# Fitting a nanobody to the helices of gamma-coat protein

How does a binder grip a surface where oily side chains sit among polar groups and charges of both signs? Covering the oily parts is usually favorable, but any polar group buried along with them gives up water and needs a new partner. That is the problem at this mostly helical site on the eukaryotic gamma-coat protein.

Target sequence: MAQPYVKKDDDHDDELEYSPFMGIEKGAVLQEARVFNDAQVDPRRCSQVITKLLYLLNQGESFTKVEATEVFFSVTKLFQSKDTGLRRMVYLIIKELSPSSDEVIIVTSSLMKDMNSKIDMYRANAIRVLCRIIDGTLLTQIERYLKQAIVDKNPVVSSAALVSGLHLLKTNPEIVKRWSNEVQEGIQSRSALVQFHALALLHQIRQNDRLAVSKLVGSLTRGSVRSPLAQCLLIRYTSQVGPLCRLISILGTVSV

Starting nanobody: QVQLVESGGGLVRTGGSLRLSCAASGSISSNSLFKWYRQAPGLQREWIATIYNKSIISYASSVEGRFTGSRENEETVYLYLNNLEPEDTAVYYCEVWDLSSSASYWGQGTQVTVSS

The two are predicted to dock like this:
């Protein structure tokens, strides 16, 4: 009647564990990665190899500088492919390889080109990858484009820029602090996701200025905060101000 | 505008050797990398080697051990073809991929013919 099913179960002996990547070996996967250089890029095959590389990295496999550099050179050609699934995999492998400054140079121009693409997914992912791998010198050079991305009409792009701003605040706070006007525009976004990330970033920019935090809380309780997640942040931020201001903010939130 | 010139092709007997060169003229960045391809009659273009820099070179399995790439400088690379067989007969192409501009430039190719 019913087909037997295969599952990982508790009566299975301890010698067998389910893993779709069991037996994957770094040297073999690096040999497979040479297909990135083929004259005709096969997006499915290249994506499968990148998935294997990502699995090895997730399992803690270490790559030598030479191996990592070869992978970075190899994936630069894949930016010519129009396959969006492959492009997502390229962004992931660049980010996960933890590039050195030399390796960052290899991919920087391709990522900057994608940051100005007409394709929203390319813009958003290029922003995320660049912001994870660049240093402060390059960040200063691309700052204008990041500020433009914060106010991008597509909420996936502006959210990516705002999330990246949160990450960059840890290492380059003086640069990110210059973006507070653009971030404040995001608080008024129709997108709940953009509003949430804008509020989180603006609070982090201003958290050491009690007066600014109180002013921010006050202005937000007078406005409409549409996102439940943004409302939760607002409640948390009101706990950082005096009891009277906290009570006024709570009353404003409940009445909405 | 970048222009590529391949040279060094020719007629050689089985077991012979050739050195191909590819020289870029015009402005290319120090981040550029060179690739070698070949195309035999009636077949699709086949990737052979990628020369990233003086130290890092990748080869297709079909030529590994027989062909050796090298990079003289930012504008010039070589491909040493050893132990040639008739199956290596093809037009050999050079491509430069300028990482700074994300632009690709191709040469016109150089004929390699291996006779028995």
């Amino acid at each position: 009647m019913a087909q037997p099913y295969v599952k990982k179960d508790d009566d299975h002996d301890d010698e067998l564990e389910y893993s779709p990547f069991m037996g994957i070996e770094k040297g073999a996967v690096l040999q497979e990665a040479r297909v990135f250089n083929d004259a005709q890029v096969d997006p499915r095959r290249c994506s499968q190899v990148i998935t294997k590389l990502l699995y090895l990295l997730n399992q803690g496999e270490s790559f030598t500088k030479v191996e990592a550099t070869e992978v970075f050179f190899s994936v630069t050609k894949l930016f010519q492919s129009k396959d969006t699934g492959l492009r997502r995999m390229v962004y992931l492998i660049i980010k996960e390889l933890s590039p050195s400054s030399d390796e960052v140079i290899i991919v920087t121009s391709s990522l900057m080109k994608d940051m100005n693409s007409k394709i929203d997914m390319y813009r958003a992912n290029a922003i995320r990858v660049l912001c994870r791998i660049i240093d402060g010198t390059l960040l200063t050079q691309i700052e204008r484009y990041l500020k433009q991305a914060i106010v991008d009409k597509n909420p996936v792009v502006s959210s990516a820029a705002l999330v990246s701003g949160l990450h960059l605040l840890k290492t380059n706070p003086e640069i990110v602090k210059r973006w507070s006007n653009e971030v404040q525009e995001g608080i008024q976004s129709r997108s709940a996701l953009v509003q949430f990330h804008a509020l989180a970033l603006l609070h982090q920019i201003r958290q050491n200025d009690r007066l600014a935090v109180s002013k921010l809380v006050g202005s937000l309780t007078r406005g409409s905060v549409r996102s439940p997640l943004a409302q939760c942040l607002l409640i948390r931020y009101t706990s950082q101000v005096g009891p009277l201001c906290r009570l006024i903010s709570i009353l404003g939130t409940v009445s909405v | 505008q970048v222009q590529l010139v391949e040279s060094g092709g020719g007629l050689v007997r089985t077991g012979g050797s050739l050195r191909l060169s590819c020289a870029a003229s015009g402005s290319i960045s120090s981040n550029s990398l060179f690739k070698w391809y070949r195309q035999a009659p009636g077949l699709q273009r086949e990737w052979i080697a990628t020369i990233y820099n003086k130290s890092i070179i990748s080869y297709a399995s079909s030529v590994e051990g027989r062909f050796t790439g090298s990079r003289e400088n930012e504008e010039t690379v070589y491909l040493y073809l050893n132990n040639l067989e008739p199956e290596d007969t093809a037009v050999y192409y050079c491509e430069v991929w300028d990482l700074s501009s994300s632009a690709s430039y191709w040469g016109q190719g150089t004929q390699v013919t291996v006779s028995s």

All structures and binding changes here are computed predictions, with no measurement to confirm them. Residues are numbered sequentially along each chain, without an antibody numbering scheme. Each mutant is built on the running best and compared with it.

## T50→S and E95→Q

The binder's T50, in CDR2, hydrogen-bonds to target N37, and its E95, in CDR3, forms a salt bridge with target K77. Is this double mutant worth pursuing?

No, it is predicted to bind worse, so the starting design stays. The mutant has no reliable pose. Losing the charge opposite K77 is a plausible cause, but the two mutations cannot be separated.

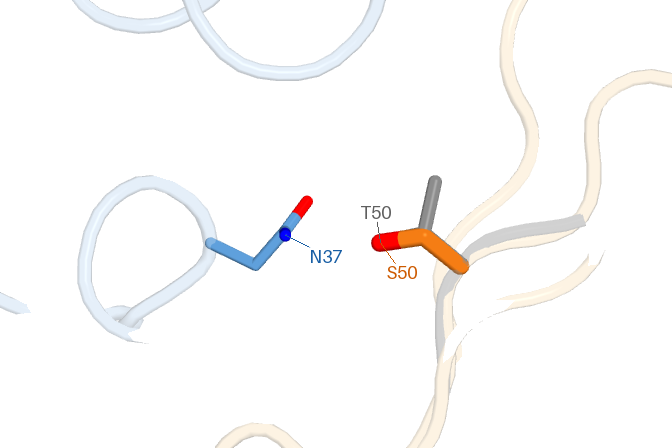
T50→S near target N37, with the mutant laid onto the earlier pose, the old side chain gray, the new one orange and target residues blue. The close-ups each come from a single predicted structure, whose polar contacts are dashed; the text counts only contacts that most of the models share.

## W97→F

W97, in the binder's CDR3, rests against target Q80. Would dropping W97→F from the panel mean missing a better binder?

Yes, predicted binding improves greatly, and this becomes the running best. F97 lies against target T76, K77 and Q80. CDR3 gains backbone hydrogen bonds to target S110, K113 and Q80, while giving up one to S109 and some packing. The smaller ring probably lets the loop settle more snugly.

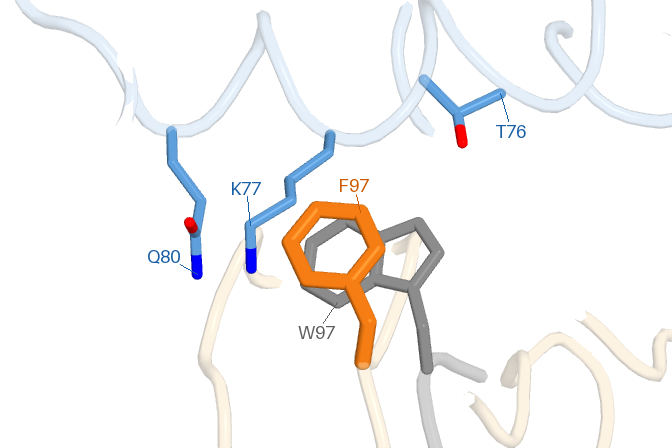
W97→F beside target T76, K77 and Q80.

## S102→G

The backbone of binder S102, in CDR3, now hydrogen-bonds to target Q80. Does S102→G strengthen the hold?

No, the predicted hold is far weaker, and the mutation is discarded. No dependable pose emerges. Glycine could still make a backbone bond, but its flexibility may leave the loop poorly positioned to do so.

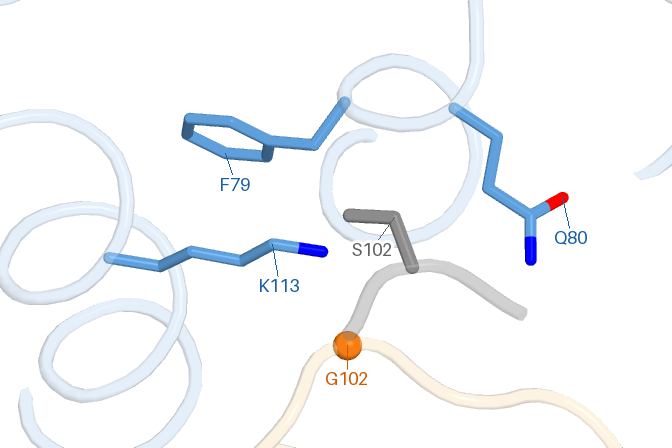
S102→G beside target F79, Q80 and K113.

## A103→N and S104→T

In the binder's CDR3, A103 grazes target Q80 and S104 hydrogen-bonds to it. If both mutations were adopted, would they be worth keeping?

No, computed binding declines. T104 keeps the bond, while N103 finds no lasting partner. Binder F97 loses target T76 and binder L99 loses its backbone bond to target S110, though some packing returns elsewhere. The added bulk may shift the loop, with neither mutation singled out.

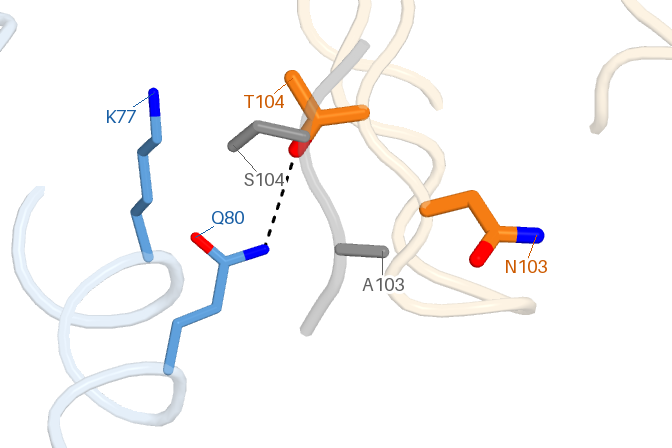
A103→N and S104→T beside target K77 and Q80.

## L99→I

Binder L99, in CDR3, touches target T76 and makes a backbone hydrogen bond to target S110. Is L99→I worth pursuing?

Yes, it is expected to bind better and becomes the running best. I99 keeps both contacts and adds target F73 and I106, while binder N31 also reaches I106. Isoleucine branches closer to the backbone than leucine, which seems to suit this hydrophobic patch.

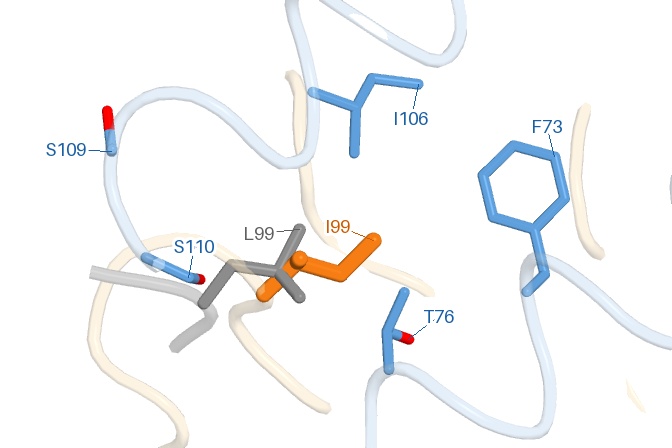
L99→I among target F73, T76, I106, S109 and S110.

## S100→V

S100, in the binder's CDR3, only brushes target S109 and S110. Would leaving out S100→V mean passing over a better binder?

No, it can go, since predicted binding falls. V100 leans on target S109, but binder S102 loses contact with target F79. A serine probably offers too little nonpolar surface to repay that disturbance.

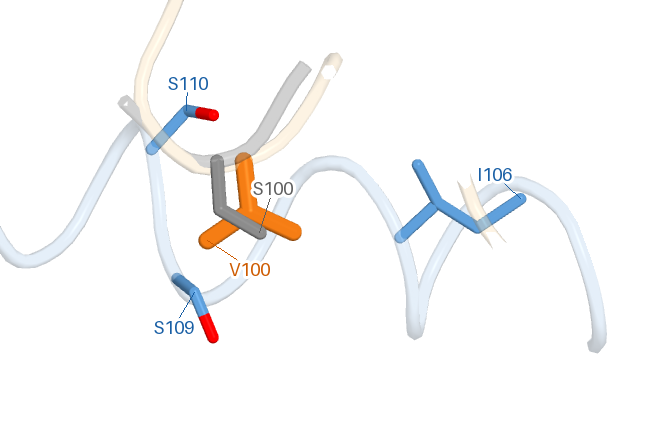
S100→V beside target I106, S109 and S110.

## I99→L and S102→V

Binder I99 covers target F73, T76 and I106, with a backbone bond to S110. Binder S102 touches target F79 and Q80, with a backbone bond to Q80. Does this pair of mutations tighten the grip?

No, modelled binding is much weaker, and the pair is set aside. L99 misses F73, and V102 keeps its packing but loses the backbone bond. Restoring leucine undoes an earlier gain, and the size of the drop suggests that valine adds a cost.

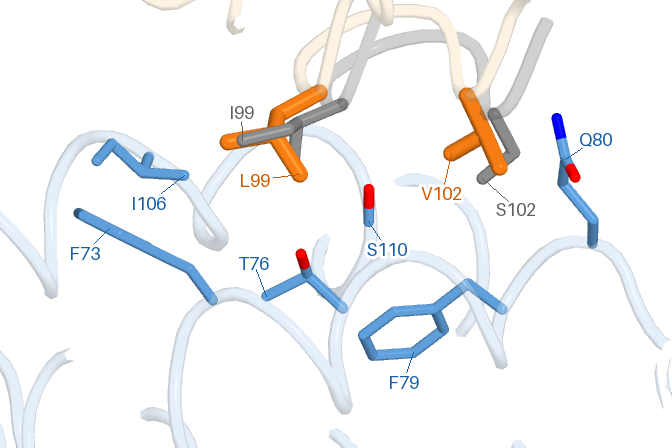
I99→L and S102→V beside target F73, T76, F79, Q80, I106 and S110.

## S102→T

Binder S102 sits against target F79 and Q80, its backbone bonded to Q80. Would S102→T be worth keeping if adopted?

Not especially, as predicted binding barely changes, so serine stays. T102 loses the packing but retains the backbone bond. Threonine is shaped much like valine, which hints that the hydroxyl helps preserve this loop geometry.

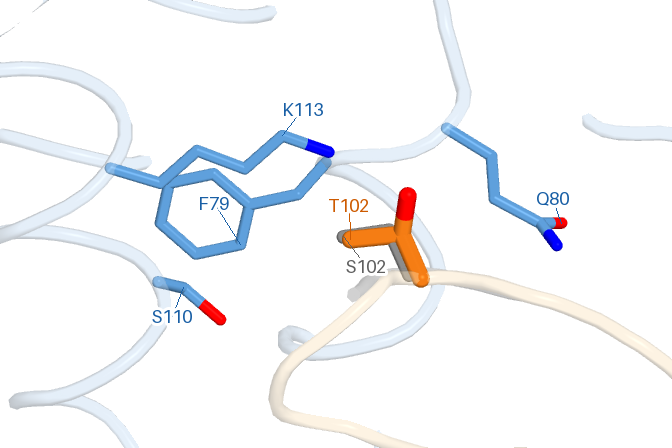
S102→T beside target F79, Q80, S110 and K113.

## I56→L

I56, in the binder's CDR2, lies against target T69. Is the I56→L mutant worth pursuing?

No, it is predicted to bind far worse. L56 touches both T69 and F73 on the target, but binder I99 loses F73 and T76, and binder Y52 loses target E70. The new contact appears to come at the expense of more useful ones.

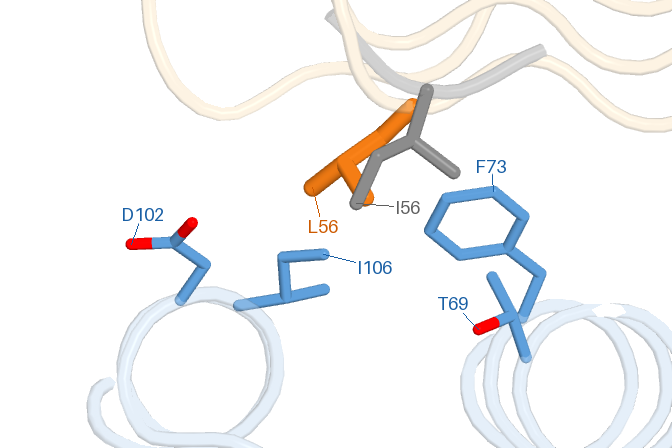
I56→L near target T69, F73, D102 and I106, with the old binder laid onto the new pose.

## I99→Q and A103→N

Binder I99 spans target F73, T76 and I106 and bonds through its backbone to S110, while binder A103 skims target Q80. Would dropping this mutant forfeit a better binder?

No, drop it, because computed binding declines. Q99 keeps only T76, and N103 still hardly reaches Q80. A polar amide is probably a poor cover for the hydrophobic patch, although A103→N may share the blame.

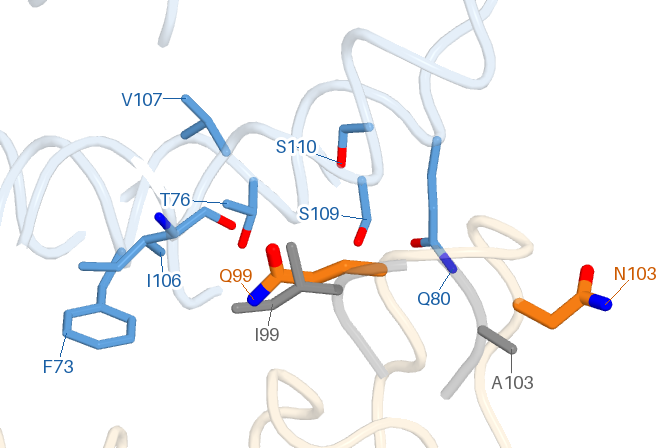
I99→Q and A103→N near target F73, T76, Q80, I106 and S110.

## F97→I

The ring of binder F97 lies across target T76, K77 and Q80. Does F97→I strengthen the interaction?

No, predicted binding weakens sharply and the pose becomes uncertain, so F97 stays. With tryptophan also faring worse, this spot seems to favor a flat ring of modest size over hydrophobicity alone.

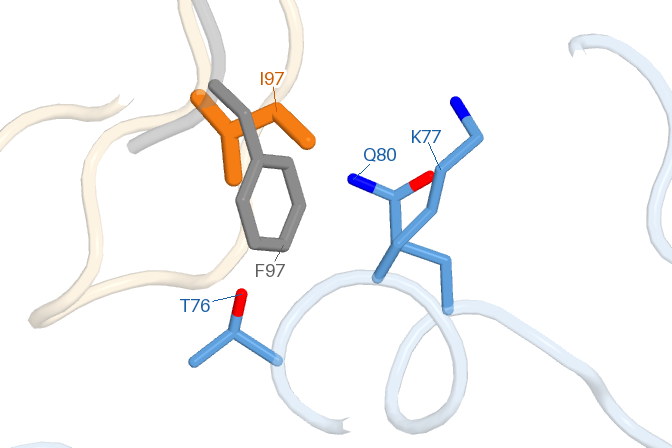
F97→I beside target T76, K77 and Q80.

## Y52→W

Y52, in the binder's CDR2, rests on target E70 and F73. Would Y52→W earn its place if adopted?

No, binding is expected to fall steeply. The mutant finds no convincing pose, so contacts cannot explain the loss. Tryptophan may be too bulky here, and it lacks tyrosine's hydroxyl.

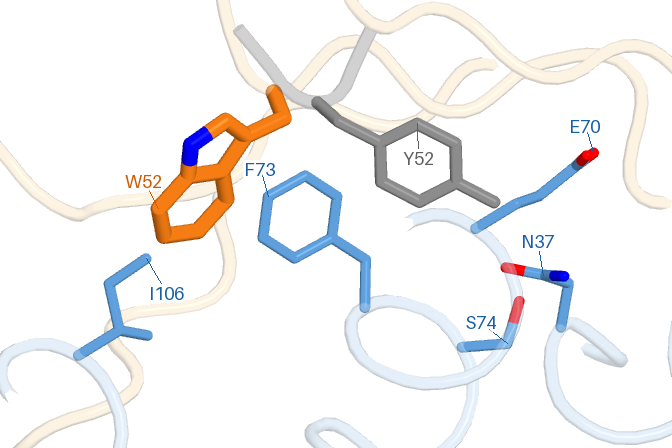
Y52→W among target N37, E70, F73, S74 and I106.

## L33→A and S102→R

Binder L33, in CDR1, touches target F73. Binder S102 contacts target F79 and Q80, with its backbone bond to Q80. Is this mutant worth pursuing?

Yes, predicted binding improves, and both mutations enter the running best. A33 makes no steady contact. R102 keeps F79 and the backbone bond, hydrogen-bonds to target S110 and forms a salt bridge with target D114, despite the positive target R87 nearby. Binder Y52 trades target E70 for a hydrogen bond to N37, and binder I99 loses its backbone bond. Arginine's reach is an appealing explanation, but neither mutation is tested alone.

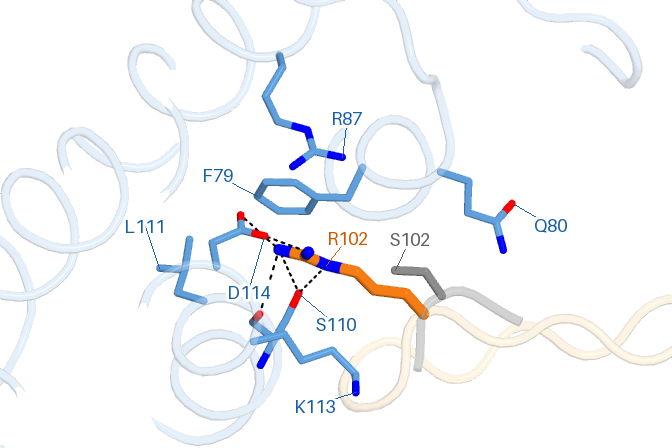
S102→R among target F79, Q80, R87, S110, K113 and D114.

## Y52→D and E95→A

Binder Y52 now bonds to target N37 and touches F73, while binder E95 pairs with target K77. Would skipping this mutant mean missing a better binder?

No, modelled binding drops heavily, and no trustworthy pose remains. Aspartate removes a ring and puts negative charge near target E70, while alanine cannot form the salt bridge. Either could be responsible.

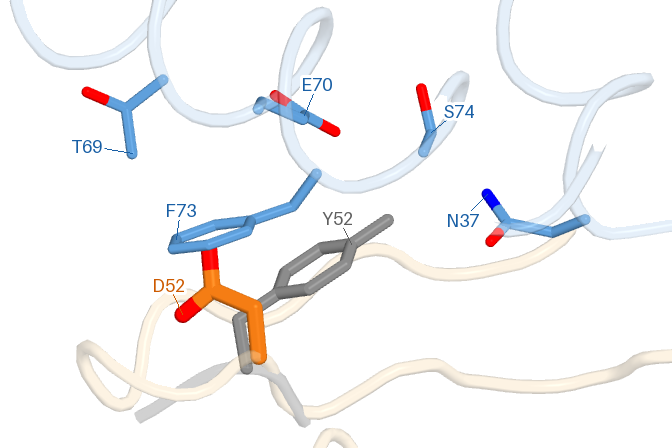
Y52→D near target N37, E70 and F73, with the mutant laid onto the earlier pose.

## S32→D

S32, in the binder's CDR1, has no regular contact with the target. Does S32→D firm up the hold?

No, the predicted hold weakens, so serine stays. D32 also stays clear of the target. Binder T50 and Y52 lose their bonds to target N37, and binder R102 loses its backbone bond to target Q80, although binder I99 regains its own to target S110. The effect is presumably indirect.

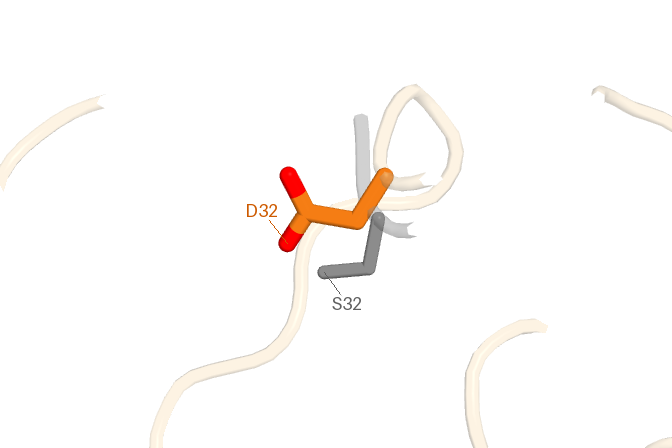
S32→D, with no target residue close enough to draw.

## A103→G and S104→Y

Binder A103 sits at the edge of target Q80, and binder S104 hydrogen-bonds to that residue. If adopted, would these mutations be worth keeping?

No, computed binding is far poorer, with no well-defined pose. Glycine may loosen the loop, or tyrosine may crowd Q80, but the pair leaves that open.

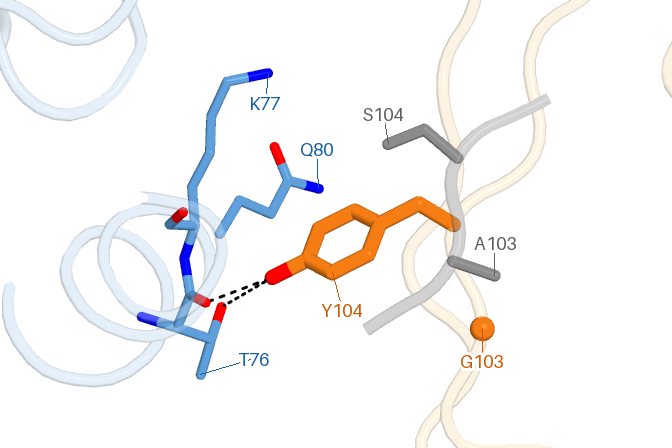
A103→G and S104→Y beside target T76, K77 and Q80.

## I99→T

Binder I99 nestles against target F73, T76 and I106. Is I99→T worth pursuing?

No, it is predicted to bind worse, and isoleucine stays. T99 hydrogen-bonds to target S109 but gives up that packing, and binder R102 loses some hydrogen bonds. Threonine branches as isoleucine does, so the patch probably needs nonpolar bulk as well as shape.

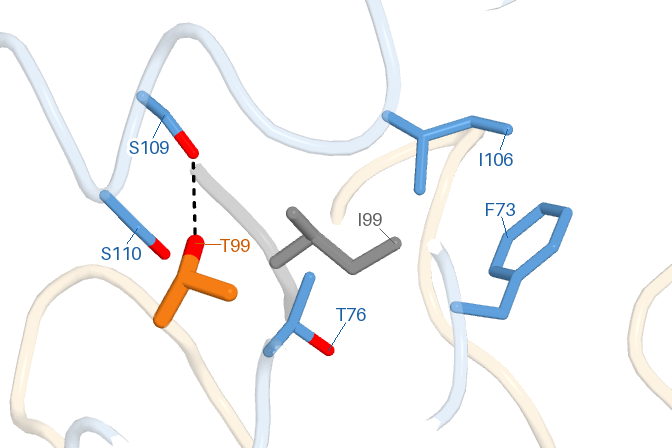
I99→T among target F73, T76, I106, S109 and S110.

## The best design overall

The best design carries L33→A, W97→F, L99→I and S102→R. It is predicted to bind far better than the starting nanobody, with a confidently modelled interface.

Final sequence: QVQLVESGGGLVRTGGSLRLSCAASGSISSNSAFKWYRQAPGLQREWIATIYNKSIISYASSVEGRFTGSRENEETVYLYLNNLEPEDTAVYYCEVFDISSRASYWGQGTQVTVSS

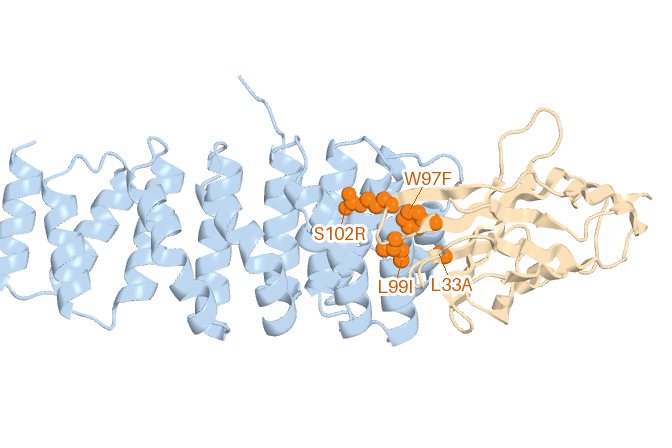
The whole final complex, with the target pale blue, the binder pale orange and the side chains that differ from the start as orange spheres.

## What does this target want from a binder?

The predictions favor an interface centered on CDR3. Binder position 97 does best with phenylalanine across target T76, K77 and Q80, and position 99 with isoleucine on target F73, T76 and I106. At binder position 102, the favored designs keep a backbone bond to target Q80. Serine and threonine both allow it, as does arginine, which also reaches target S110 and D114 and comes paired with L33→A.

Around this center, the best design keeps the binder's E95 opposite target K77, S104 bonded to target Q80, T50 and Y52 bonded to target N37, and I56 on target T69. The binder's framework adds W47 on target R34 and N37 and a salt bridge from E64 to R34, though neither position is varied.

The predictions discourage polar residues at binder position 99, tryptophan or isoleucine at 97, glycine at 102, valine at 100, tryptophan at 52, leucine at 56 and aspartate at 32. More broadly, they warn against gaining one contact by displacing those that already fit.